Designing a minibinder against the rice protein Os08g0440100

A phenylalanine on a helix near the C-terminus marks the binding site on Os08g0440100, a protein from Oryza. The site also includes a hydrophobic loop, a β-strand and several polar loop residues.

Target sequence: MKVVRNLDLERYMGRWYEIACFPSRFQPRDGTNTRATYTLAGDGAVKVLNETWTDGRRGHIEGTAYRADPVSDEAKLKVKFYVPPFLPIFPVVGDYWVLHVDDAYSYALVGQPSLNYLWILCRQPHMDEEVYGQLVERAKEEGYDVSKLKKTAHPDPPPETEQSAGDRGVWWIKSLFGR

Starting binder, 63 residues: GEFNVEEDQSDLETDEDVIEFYRPRVAILKKFKDSSEETKEFIKDLKEIFKENGADDLIEELN

Here is the predicted structure of the unmutated complex.
């Protein structure tokens, strides 16, 4: 699988909106406004904040990303988080492979070697259909079953009211059990 | 954490994946079963996966 070479990690930082992804146990099926925020730490690791909204409630999960091989020029990262995140004793590590990023760092295609996870990301909560189609074709060329892609809704504004009591919106947990 | 059994590849997509991930970890998980309402609810949901797939030995261990 071909990945971006010499990814400028500083330019890659900041917010990315999820335009589409493969449904998975790590994301709620009815999630909206899904986004990731990446921040460089002082040690070169990346802080990851993933957010989504279900039923007007914000859910989130935090993790750490790092280069799989610090001397490689390939955009192959590892992302570590805990399952469940509120009991941080069982780490899970996933692959994060940047398959494509444009010259302006405005949209990206992210996958991993098992072909089970795919994300189409953008700096805006919308994407030109021609660009979307190009990214889908690239994923198809790499062997992904693109019929699994589901577009993510981004109503504007997202629900802003934080519910103080009973907010259990860690979206990955509900998807993990499908119940 | 000092309770990290092993860093694992994160393909937890099927019920089988979830069962095999938690099988070596249920003894540790049991020690925290009363630590919070979130943990209790998580264990309840995990037991439902075990029951649906005939992993009754893991349910018994968590009791």
């Amino acid at each position: 699988m071909k990945v971006v070479r010499n990814l400028d990690l500083e330019r890659y930082m900041g917010r990315w909106y999820e335009i589409a992804c493969f449904p998975s146990r790590f994301q709620p099926r009815d999630g909206t406004n899904t986004r990731a925020t990446y921040t460089l730490a002082g040690d070169g690791a990346v802080k990851v904040l993933n957010e989504t909204w279900t039923d007007g409630r914000r859910g989130h999960i935090e993790g750490t990303a790092y280069r799989a091989d610090p001397v490689s020029d390939e955009a192959k990262l590892k992302v570590k988080f805990y399952v469940p995140p509120f009991l941080p004793i069982f780490p899970v590590v996933g692959d994060y492979w940047v398959l494509h990023v444009d010259d302006a760092y405005s949209y990206a295609l992210v996958g991993q070697p098992s072909l089970n996870y795919l994300w189409i990301l953008c700096r805006q909560p919308h994407m030109d259909e021609e660009v979307y189609g190009q990214l889908v074709e690239r994923a198809k060329e790499e062997g992904y079953d693109v019929s699994k892609l589901k577009k993510t809704a981004h109503p504007d504004p997202p629900p802003e009211t934080e519910q103080s009591a009973g907010d259990r919106g860690v979206w990955w947990i509900k998807s993990l059990f499908g119940r | 954490g000092e309770f990290n059994v092993e860093e694992d590849q994160s393909d937890l997509e099927t019920d089988e994946d979830v069962i095999e991930f938690y099988r070596p970890r249920v003894a540790i998980l049991k020690k925290f079963k009363d630590s919070s309402e979130e943990t209790k609810e998580f264990i309840k949901d995990l037991k439902e996966i075990f029951k649906e797939n005939g992993a009754d030995d893991l349910i018994e261990e968590l009791n």

All structures and outcomes here are computed predictions, and none has been confirmed by experiment.

In the starting model, the binder's first helix lies against target Phe90, while its second reaches target Phe86 and the helical phenylalanine, Phe177. A short binder strand pairs with the backbone of target Val93. Both chains have an arginine at position 25. Each round changes the best design so far and is compared with it, and changes always refer to the binder.

Round 1. Arg25→Ile with Glu38→Phe ranks far worse, and the starting design stays. Originally, binder Arg25 in the first helix rests against target Phe90, and binder Glu38 in the second against target Phe86. The variant cannot be placed reliably on the target, so no new contacts explain the loss or show which change causes it.

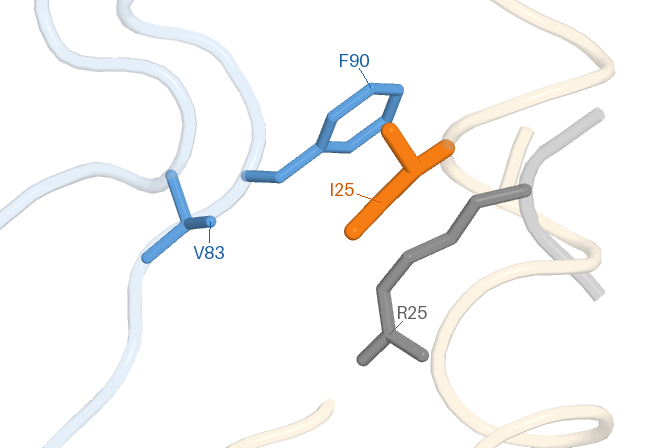
Arg25→Ile near target Val83 and Phe90, with the variant overlaid on the earlier pose, the old side chain gray, the new one orange and target residues blue. Each close-up shows one of several predicted models, with close polar atoms joined by dashes; only those that persist from model to model count as bonds in the text.

Round 2. Val18→Leu with Phe42→Tyr is predicted to improve binding, and both changes carry forward. In the first helix, Val18 touches target Arg25, whereas the longer leucine reaches target Leu176 and Phe177. In the second, Tyr42 keeps the old contacts with target Pro84, Phe86 and Phe177 and adds Ile173 and Leu176. The binder strand also shifts, its Glu6 replacing Glu7 in a salt bridge with target Lys80. Fuller coverage of the target's hydrophobic helix is a plausible explanation, though neither change is tested alone.

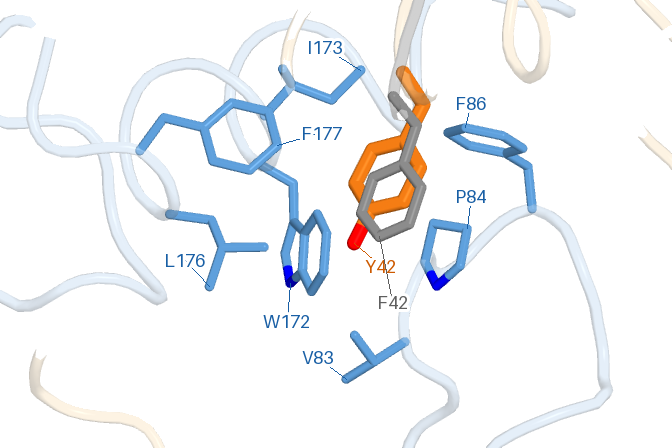
Phe42→Tyr among target Pro84, Phe86, Ile173, Leu176 and Phe177.

Round 3. Glu7→Lys with Leu12→Met ranks about the same and is not kept. Lysine retains the strand's backbone hydrogen bonds to target Pro91 and Val93. In the following loop, methionine touches target Phe26 and Val92 just as leucine does. Position 7 probably tolerates the charge reversal because it meets the target through its backbone.

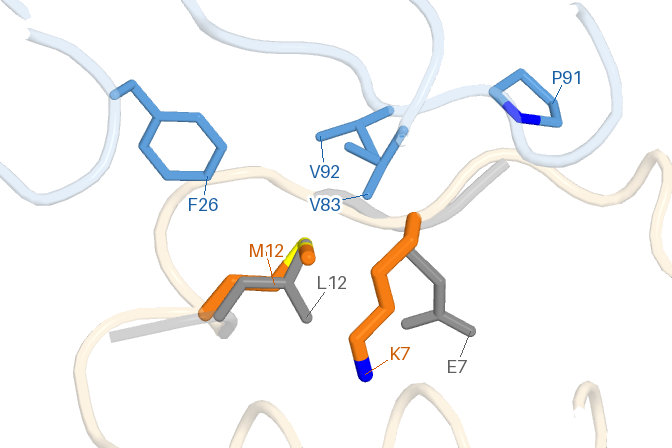
Leu12→Met and Glu7→Lys with target Phe26, Val83, Pro91 and Val92.

Round 4. Phe21→Leu with Leu46→Met is predicted to impair binding, and both are dropped. From the first helix, Phe21 spans target Val83, Phe90 and Val92, but the smaller leucine reaches only Phe90. In the second helix, position 46 trades target Phe177 for Ile173, and binder Tyr42 also loses Phe177. Thinner packing in either hydrophobic patch could account for the result.

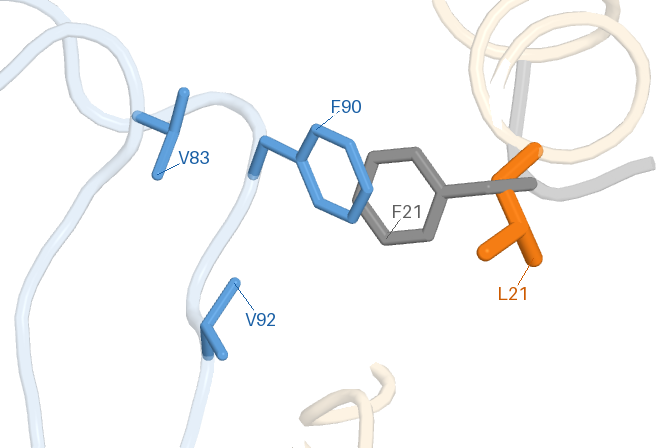
Phe21→Leu beside target Val83, Phe90 and Val92.

Round 5. With Glu38→Lys and Ile49→Phe in the second helix, the design is predicted to bind better and becomes the best design so far. Position 38 still touches target Phe86, and position 49 still touches target Phe177. Elsewhere, binder Tyr22 moves from target Phe90 to Phe177, and binder Glu48 gains a salt bridge with target Arg179. The new ring may help enclose Phe177 among aromatic side chains, but the lysine could contribute too.

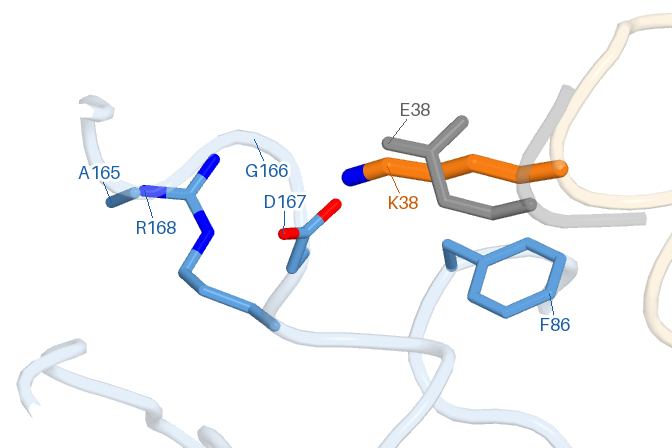
Glu38→Lys near target Phe86, Asp167 and Arg168.

Round 6. Glu2→Ile with Phe49→Tyr is predicted to destabilize the complex greatly, so neither is kept. Position 2, in the N-terminal loop, has no lasting target contact in either form. Tyr49 stays against target Phe177 and adds a hydrogen bond to target Arg25, while binder Glu7 loses its backbone bonds to target Pro91 and Val93. Satisfying the new hydroxyl may pull the binder away from its strand pairing, although an effect of Ile2 cannot be excluded.

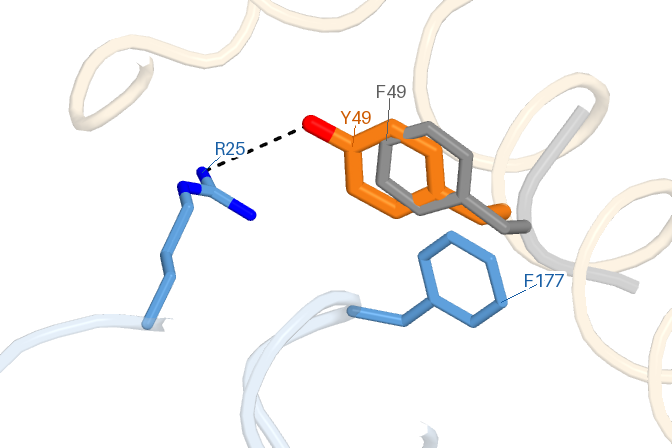
Phe49→Tyr with target Arg25 and Phe177.

Round 7. Glu13→Gln with the reversion Phe49→Ile ranks worse and is set aside. In the binder loop, Gln13 keeps the backbone hydrogen bond to target Arg25 and exchanges contact with target Asn116 for packing and a hydrogen bond with Tyr117. Ile49 meets target Ile173 instead of Phe177, which also loses binder Leu18, Tyr22 and Tyr42. This suggests that Phe49 holds the cluster together, though the paired change leaves the cause uncertain.

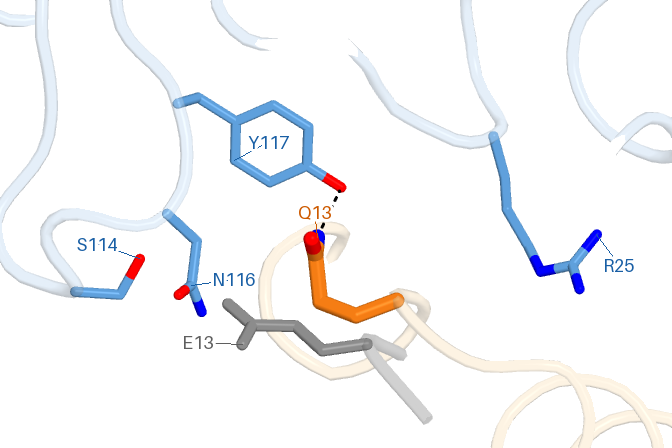
Glu13→Gln near target Arg25, Ser114, Asn116 and Tyr117.

Round 8. With Leu18→Val and Leu46→Trp, the design is predicted to bind far worse, and both leucines stay. They touch target Phe177 from different helices, and Leu18 also reaches target Leu176. The variant has no dependable bound arrangement, so its contacts are unknown. Valine may leave a gap, or the bulky tryptophan may crowd the cluster.

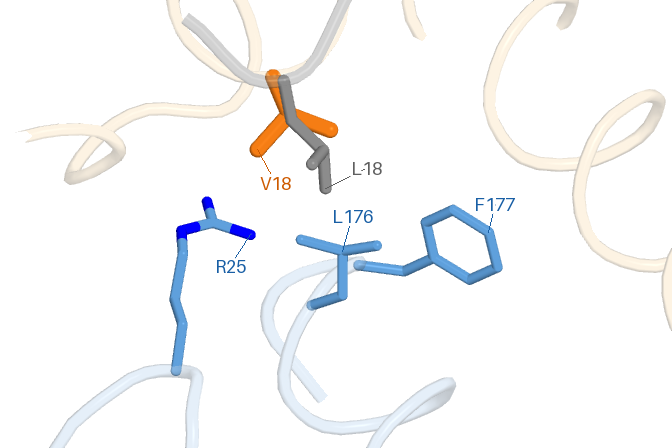
Leu18→Val with target Arg25, Leu176 and Phe177.

Round 9. Glu7→Val alone is predicted to stabilize the complex and carries forward. The backbone hydrogen bonds to target Pro91 and Val93 persist, while binder Gln9 gains a hydrogen bond to target Gln112 and binder Glu13 settles against target Tyr117. Valine is β-branched and favors an extended backbone more than glutamate or lysine does. It may therefore steady the strand and position the loop that follows.

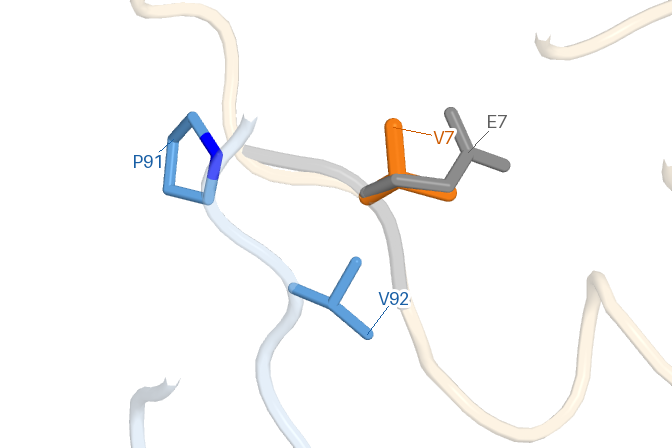
Glu7→Val beside target Pro91 and Val92.

Round 10. Gln9→Ile is predicted to impair binding, so glutamine stays. Just past the binder strand, Gln9 fits among target Phe26, Phe81, Gly94 and Tyr117 and hydrogen-bonds to Gln112. Isoleucine keeps the backbone bond to target Val93 and picks up Val92, but loses Phe81 and Gln112. This pocket seems to suit a longer side chain with a polar tip, despite its aromatic lining.

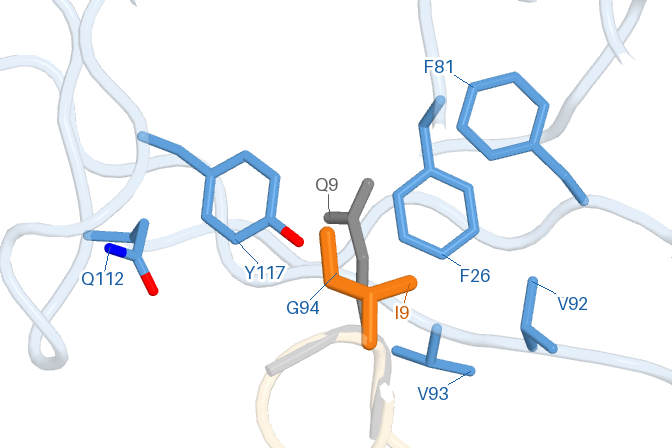
Gln9→Ile among target Phe26, Phe81, Val92, Gln112 and Tyr117.

Round 11. Ser10→Asp with Asp45→Glu leaves predicted binding essentially unchanged and is not adopted. Loop residue Ser10 only grazes target Ser114, whereas aspartate hydrogen-bonds to target Ser114 and Asn116 but sits near the negative Asp95. In the second helix, Glu45 keeps target Phe177, adds Ile173 and forms salt bridges with Lys174 and Arg179. Such bridges often yield little at a surface, because the charges must give up favorable contact with water.

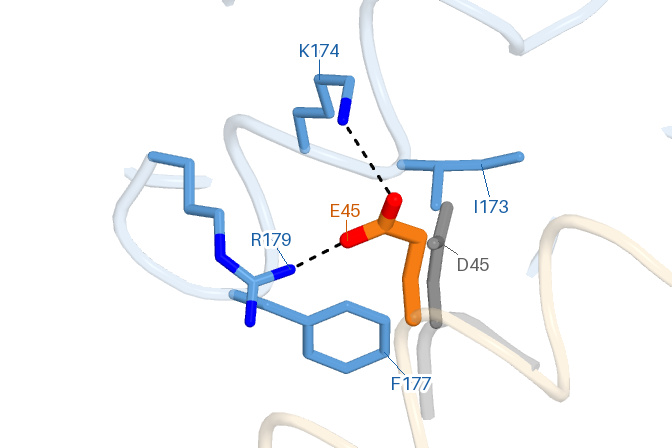
Asp45→Glu with target Ile173, Lys174, Phe177 and Arg179.

Round 12. Glu6→Gln with Asp45→Tyr ranks worse, and both are discarded. In the strand, Gln6 still lies against target Pro91 and Val93, but its neutral amide cannot keep the salt bridge with target Lys80. Tyr45 adds target Ile173 and Lys174 to the existing Phe177 contact. The lost charge pair is a plausible cause, although the tyrosine may carry its own cost.

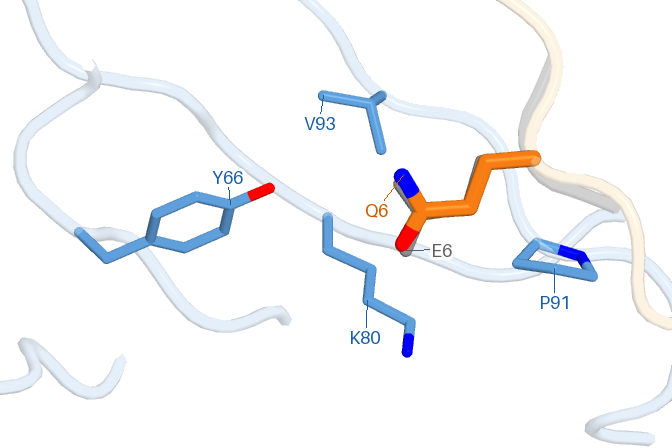
Glu6→Gln near target Tyr66, Lys80, Pro91 and Val93.

Round 13. Val7→Ser with Arg25→Pro is predicted to impair binding severely, and neither is kept. Ser7 retains the backbone bonds to target Pro91 and Val93, and Pro25 still touches target Phe90. However, binder Phe3 and Ile28 lose Phe90, and binder Gln9 loses its bond to target Gln112. Proline lacks the amide hydrogen that a helix needs, and serine favors strands less than valine, so either could disturb the supporting backbone.

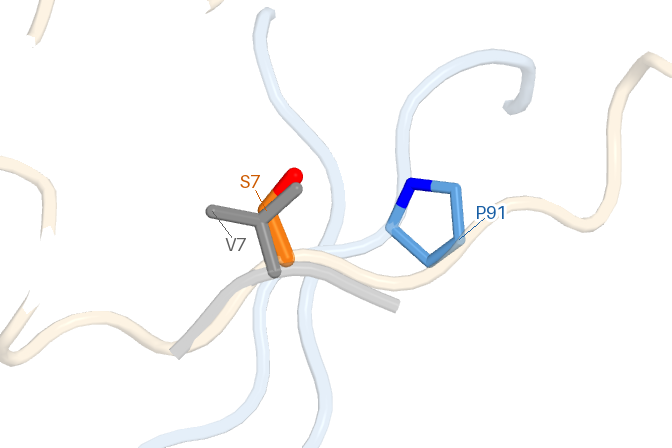
Val7→Ser beside target Pro91.

Round 14. Val5→Glu with Glu52→Trp ranks about level, and the best design so far stands. Loop position 5 only brushes target Pro91 with either side chain. In the second helix, Trp52 gives up the salt bridge with target Arg179 and finds no stable partner. Both positions appear peripheral.

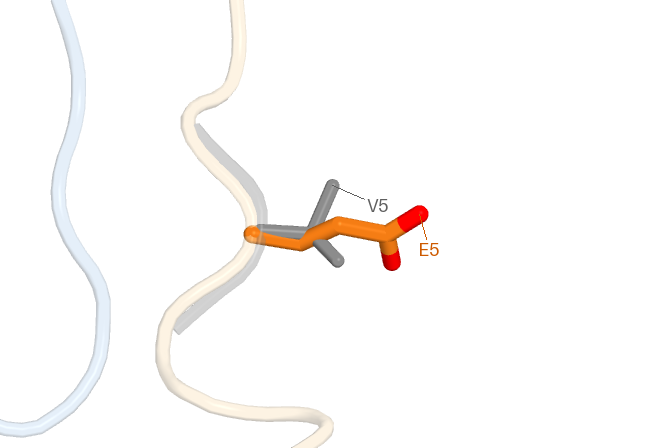
Val5→Glu, with no target residue close enough to be drawn.

Round 15. Ser10→Asp, now alone, makes no appreciable difference to predicted binding, and serine stays. As in round 11, a glancing contact with target Ser114 gives way to hydrogen bonds with Ser114 and Asn116. Repulsion from target Asp95 and the lost bond between binder Gln9 and target Gln112 may cancel that gain. The comparison also suggests that Asp45→Glu adds little in round 11.

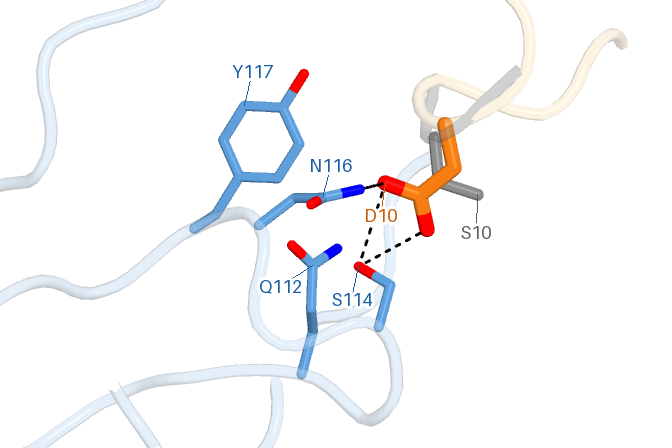
Ser10→Asp near target Gln112, Ser114, Asn116 and Tyr117.

The best design overall comes from round 9 and carries Glu7→Val, Val18→Leu, Glu38→Lys, Phe42→Tyr and Ile49→Phe. It ranks far better than the start, and its interface is predicted with confidence.

Final sequence: GEFNVEVDQSDLETDEDLIEFYRPRVAILKKFKDSSEKTKEYIKDLKEFFKENGADDLIEELN

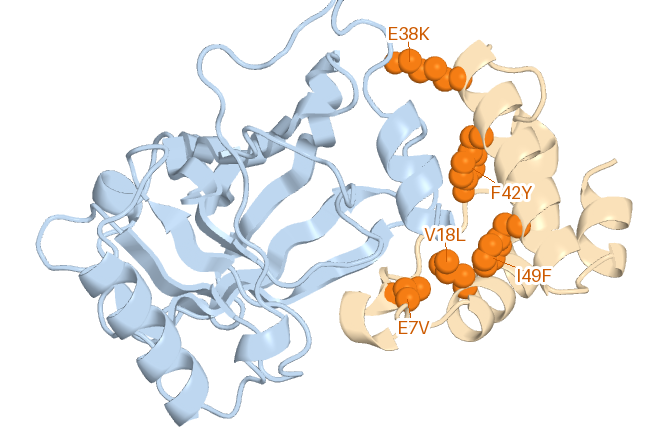
The final complex, with the target pale blue, the binder pale orange and side chains that differ from the start as orange spheres.

The predictions favor a binder that covers both hydrophobic patches. Binder Leu18, Tyr22, Tyr42, Leu46 and Phe49 surround target Phe177 with aliphatic and aromatic side chains. Against target Phe90, the favored arrangement is a broad ring at binder position 21, supported by Arg25, Ile28 and Leu29 on an intact helix.

Along the target strand, the predictions favor an acid at binder position 6 facing target Lys80, a strand-forming valine at 7, and a glutamine at 9 reaching target Gln112. The last two preferences rest on single changes and are the clearest. Extra polar contacts from binder positions 10 and 45 bring no predicted gain.

In the binder, the predictions disfavor isoleucine at 9. On the less certain evidence of paired changes, they also argue against smaller side chains at 18 or 21, methionine or tryptophan at 46, tyrosine or isoleucine at 49, and isoleucine or proline at 25.